Researcher: A tryptophan sits among the loops of this site on a bacterial glutathione peroxidase, and a 64-residue minibinder is designed to cover it.

The target sequence is MTRVYDFEAQTIQGKTVSLKEFEGKAMLIVNTASACGFTPQFAGLEDLHKEYGDRGLVVLGFPCNQFGAQDSGSNDEISSFCQLNYGVSFPMMAKIEVNGSDAHPLYQWLVKEAPGLLGTKAIKWNFTKFLIGKDGQVLKRYAPTDTPASLAKDIEAALA

The starting binder is SNEARVAELNQVFRDIAGASLDDQRGMLKNVLKEVKKEPDRNAEIIALLEQQLAIVEARIRAAQ

How do they meet?

Modeller: All structures and outcomes here are computed predictions, with nothing measured in a lab. The binder's second helix lies across the target's Trp125 and Lys124, while its first meets the target's Leu117 and Leu118.

Researcher: The first trial is Gln11→Glu + Ile16→Leu + Gly26→Ala. Binder Gln11 rests on target Leu117, while Ile16 and Gly26 graze target Thr145 and Trp125, respectively. Any binding benefit?

Modeller: None, a predicted liability. The variant has no reliable placement. A charge beside leucine may be unwelcome, but the changes can't be separated.

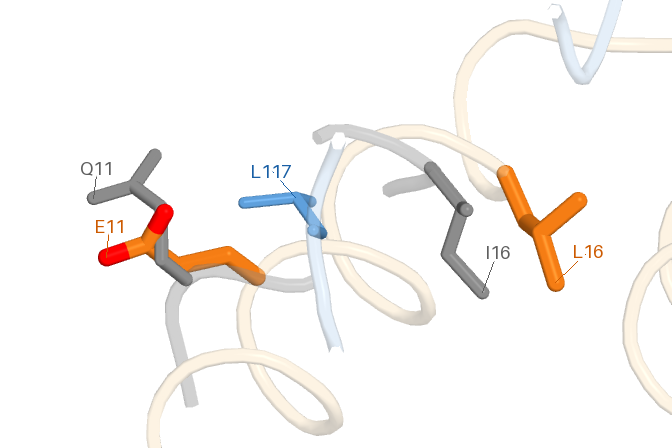
Gln11→Glu and Ile16→Leu near Leu117, with old side chains gray, new ones orange and target residues blue. Each close-up shows one of several predicted models, with close polar atoms joined by dashes; the description keeps to bonds found in a majority of the models.

Researcher: Glu8 lies against the target's Leu117 and Leu118 and hydrogen-bonds to Leu118's backbone. Asn30 bonds to the backbone of target Lys124. Does Glu8→Ile + Ile16→Val + Asn30→Thr lose affinity?

Modeller: Yes, predicted affinity falls sharply, and the pose becomes uncertain. Isoleucine's side chain can't hydrogen-bond and threonine has less reach, so both backbone links may go.

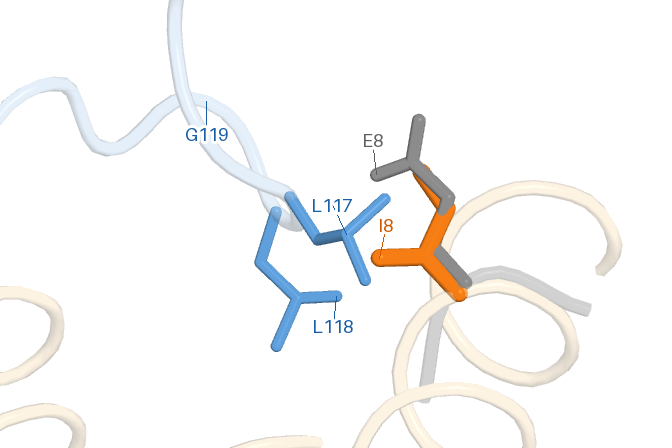
Glu8→Ile, overlaid on the earlier pose, beside target Leu117, Leu118 and Gly119.

Researcher: Val12 touches both target leucines, and Ile45 touches Leu118. Is Val12→Thr + Ile45→Leu likely to make the binder stickier?

Modeller: No, likely less sticky, with no dependable pose. Threonine's hydroxyl may suit that greasy patch poorly, though Leu45 could contribute.

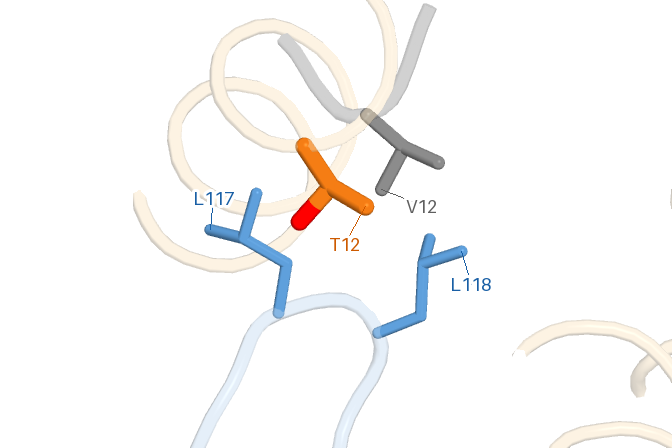
Val12→Thr, overlaid on the earlier pose, beside target Leu117 and Leu118.

Researcher: I'm thinking about Ser20→Glu, at a loop position with no steady target contact. Worth it?

Modeller: Probably not; binding is predicted to fall steeply. The binder's placement becomes unclear, which the contacts don't explain.

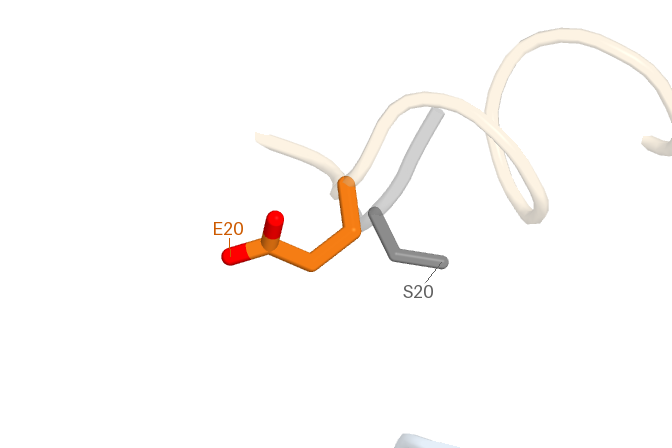
Ser20→Glu, overlaid on the earlier pose, with no target residue close enough to draw.

Researcher: Arg5 brushes target Leu118, and Glu34 lies against target Thr120, Ala122 and Lys124. Any benefit from Arg5→Ser + Glu34→Ala?

Modeller: None, a large predicted liability, without a trustworthy pose. Alanine gives up glutamate's reach and its charge near the lysine, a plausible but unisolated cause.

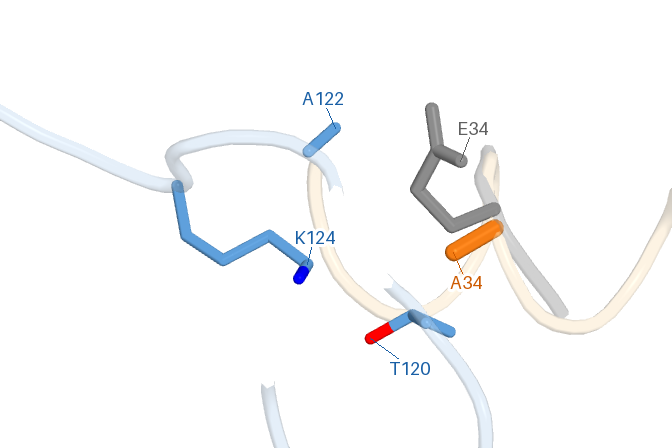
Glu34→Ala, overlaid on the earlier pose, beside target Thr120, Ala122 and Lys124.

Researcher: Arg14 skims target Thr145, Asp23 hydrogen-bonds to target Trp125, and Ile45 meets Leu118. Does Arg14→Tyr + Asp23→Glu + Ile45→Phe lose affinity?

Modeller: Yes, a loss is predicted, and no clear pose emerges. The longer acid might overshoot the tryptophan, or either new ring might fit badly.

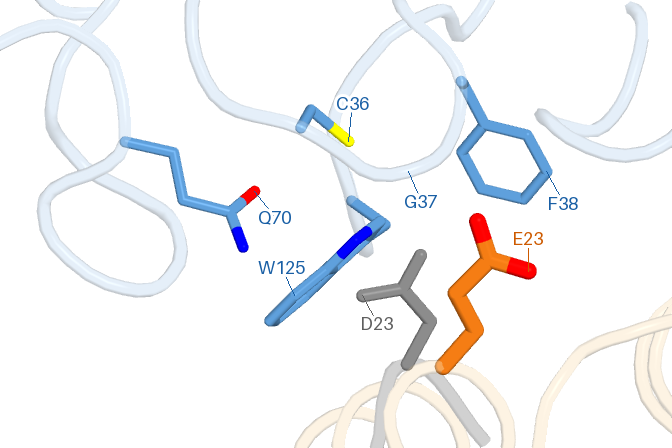
Asp23→Glu, overlaid on the earlier pose, near target Gly37, Phe38, Gln70 and Trp125.

Researcher: Neither Ser20 nor Gln52 steadily touches the target. Is Ser20→Glu + Gln52→Arg likely to make the binder stickier?

Modeller: Yes, likely stickier, and this replaces the starting design as the incumbent. Glu20 just brushes target Gly37, and Arg52 makes no lasting contact. Since Glu20 alone fares badly, Arg52 matters in this pairing, though the contacts don't show why.

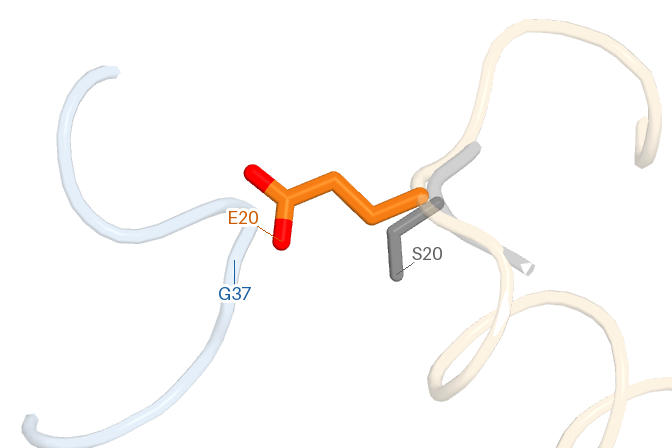
Ser20→Glu beside target Gly37.

Researcher: Is Arg41→Pro worth it? That loop arginine has no regular target partner.

Modeller: Not for binding; essentially no change is expected, so the incumbent stays. Proline also stays clear of the target, and the loop apparently tolerates its rigidity.

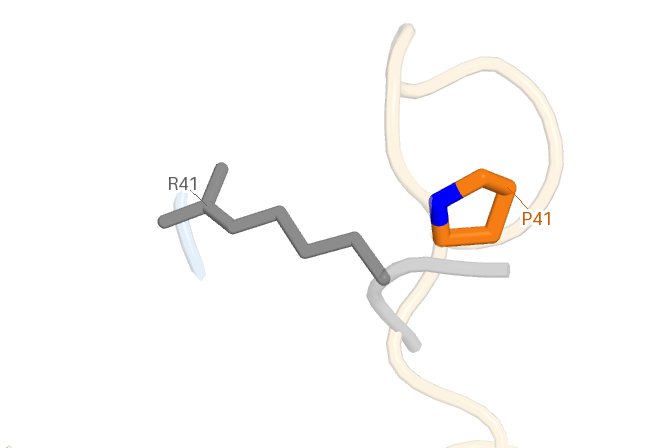
Arg41→Pro, with no target residue close enough to draw.

Researcher: Any benefit from Arg5→Ala + Lys29→Met + Glu38→Leu? Of these binder residues, only Arg5 reaches the target, grazing Leu118.

Modeller: Yes, a predicted benefit, and all three changes join the incumbent. Ala5 still grazes Leu118, Met29 has no steady partner, and Leu38 now rests on target Gly119. That added nonpolar contact may help, but the credit can't be assigned.

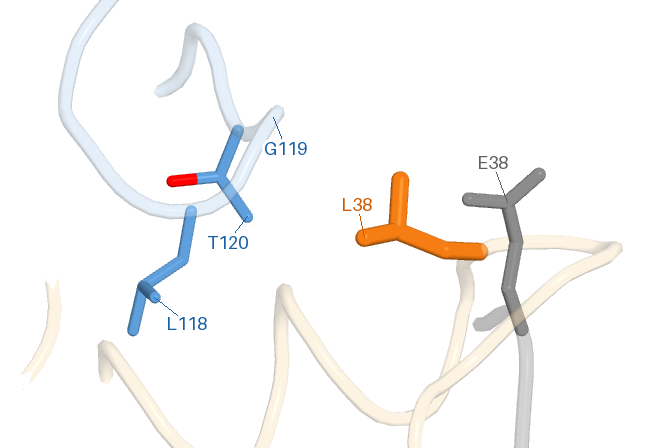
Glu38→Leu beside target Leu118, Gly119 and Thr120.

Researcher: Glu8 still has its leucine contacts and backbone bond. Does Glu8→Met lose affinity?

Modeller: Yes, heavily, in the prediction, and the pose is unresolved. Methionine has similar length but no carboxylate, suggesting that greasy contact can't replace the polar link.

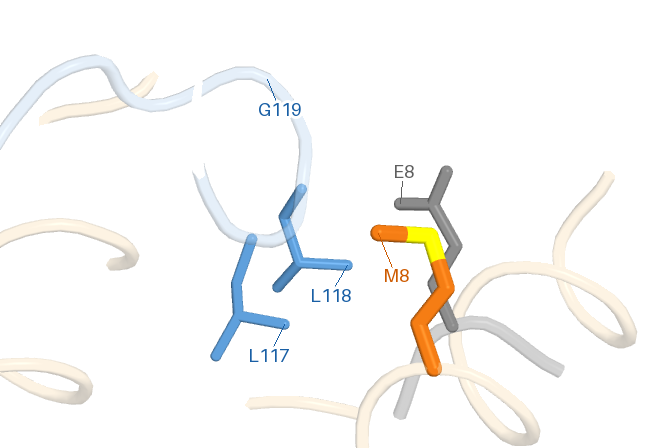
Glu8→Met beside target Leu117, Leu118 and Gly119.

Researcher: Is Glu8→Arg + Glu34→Ile + Leu38→Trp likely to be stickier? It replaces the binder's partners for Leu118's backbone, the Thr120 to Lys124 stretch, and Gly119.

Modeller: No, likely far less sticky, with no convincing placement. Losing both acids and adding a bulky ring could each disturb the fit against that target loop.

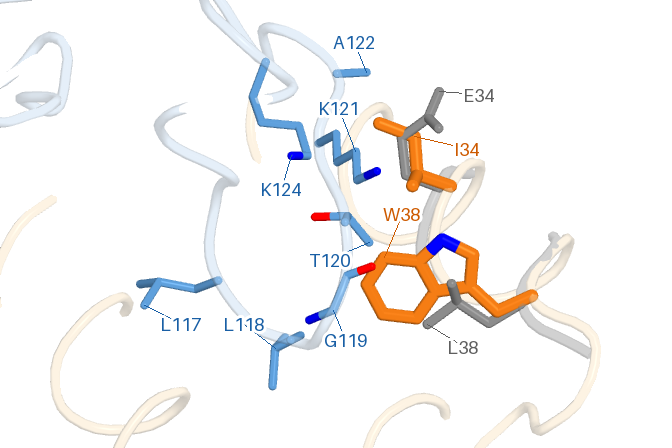
Leu38→Trp and Glu34→Ile, overlaid on the earlier pose, along target Leu117 to Ala122 and Lys124.

Researcher: What about Glu34→Gln + Leu38→Tyr, at those same contacts with Lys124's stretch and Gly119? Worth it?

Modeller: Probably not; a large fall in binding is predicted, and the pose is doubtful. Glutamine keeps the shape without the charge, so the acid may matter, or tyrosine may crowd the loop.

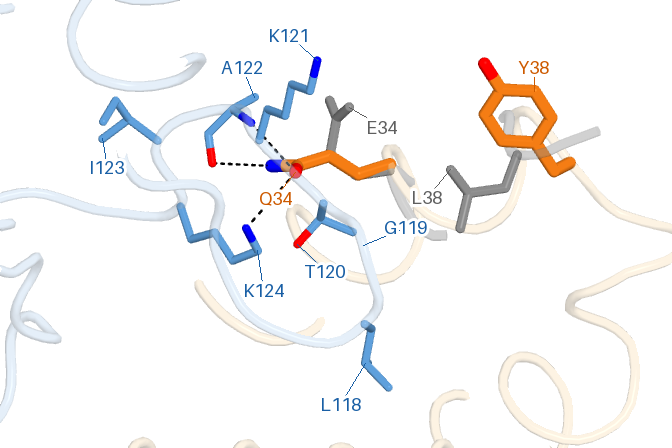
Glu34→Gln and Leu38→Tyr near target Gly119, Thr120, Ala122 and Lys124.

Researcher: Glu20 brushes target Gly37, and Val35 sits on target Leu118. Any benefit from Glu20→Tyr + Val35→Leu?

Modeller: None, a large predicted liability. Tyr20 settles against Gly37 and Leu35 adds target Thr120, but binder Leu38 loses Gly119. The extra bulk may displace a useful neighbour.

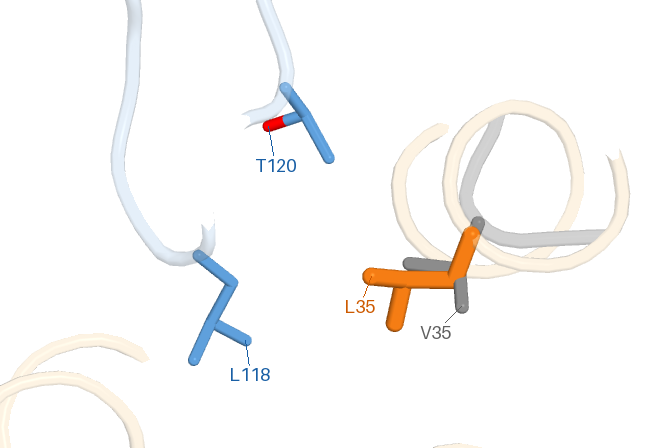
Val35→Leu beside target Leu118 and Thr120.

Researcher: Does Glu8→Asn lose affinity? Again, that's the residue bonded to Leu118's backbone.

Modeller: Yes, predicted affinity drops, though less than with methionine. Asn8 keeps the bond and both leucine contacts, and binder Leu38 gains target Thr120. The contacts don't explain the loss; glutamate's charge or length may count too.

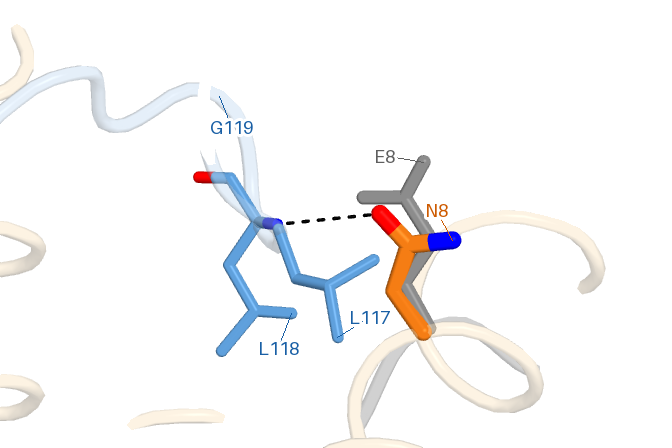
Glu8→Asn beside target Leu117, Leu118 and Gly119.

Researcher: Is Glu20→Ile + Glu34→Pro likely to be stickier? These glutamates meet Gly37 and the Thr120 to Lys124 stretch, respectively.

Modeller: No, likely much less sticky. Ile20 rests on Gly37, but Pro34 keeps only Thr120. Binder Asp23 gains a hydrogen bond to target Gln70 and Val31 reaches Leu117, while Leu9 and Val12 lose Leu118 and Gln11 loses Leu117. Proline may distort the helix and shift the binder.

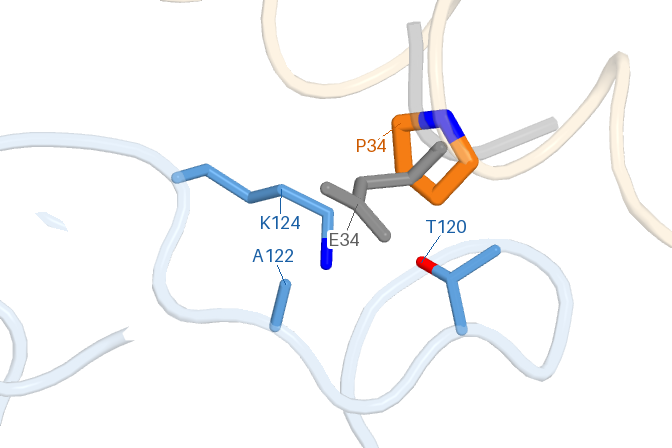
Glu34→Pro near target Thr120, Ala122 and Lys124.

Researcher: I'm thinking about Val12→Phe, where valine touches the target's Leu117 and Leu118. Worth it?

Modeller: Probably, yes. A large gain in binding is predicted, making this the incumbent. Phe12 contacts only Leu117. Binder Val31 gains Leu117 and Leu38 gains Thr120, while Leu9, Gln11 and Asp15 lose target Leu118, Leu117 and Ala143, respectively. The broad ring may cover Leu117 better and reseat the helices.

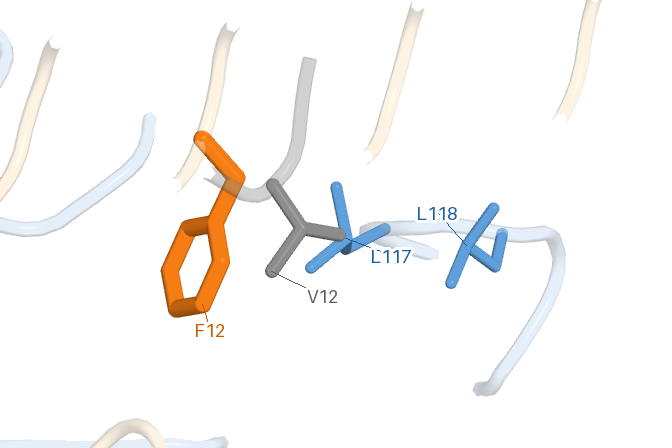
Val12→Phe beside target Leu117 and Leu118.

Researcher: Which design is best overall?

Modeller: That one, with a confidently modelled interface and predicted binding far above the start. It carries Arg5→Ala + Val12→Phe + Ser20→Glu + Lys29→Met + Glu38→Leu + Gln52→Arg.

Its sequence is SNEAAVAELNQFFRDIAGAELDDQRGMLMNVLKEVKKLPDRNAEIIALLEQRLAIVEARIRAAQ

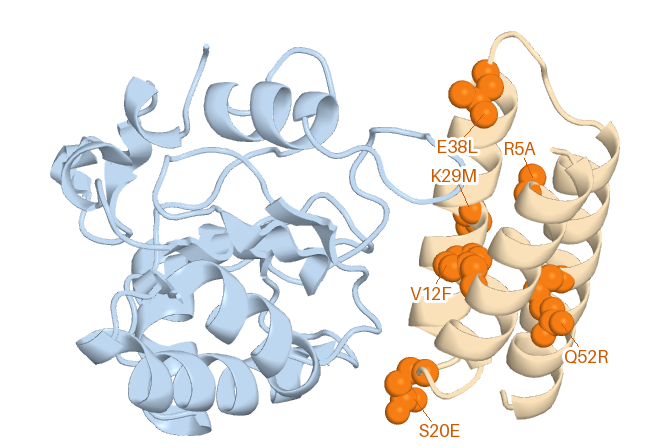
The final complex, with the target pale blue, the binder pale orange and side chains that differ from the start as orange spheres.

Researcher: What does this target want from a binder?

Modeller: The predictions favor nonpolar cover for target Leu117, from binder Phe12 and Val31, alongside Glu8 bonding to Leu118's backbone. Phe12 and Glu8 have the clearest support, from single changes.

They also favor keeping binder Asp23 bonded to Trp125, Asn30 bonded to Lys124's backbone, Glu34 beside Lys124, and Leu38 on Thr120, though these are only varied in combinations. Binder Ala19 and Met27, never varied, supply nonpolar contact with target Phe38, and Met27 also covers Trp125 and Pro144.

The predictions discourage replacing Glu8 or using Glu20 without Arg52. More tentatively, avoid removing the acid at binder position 34, threonine at 12, and extra bulk at 35 or beyond leucine at 38.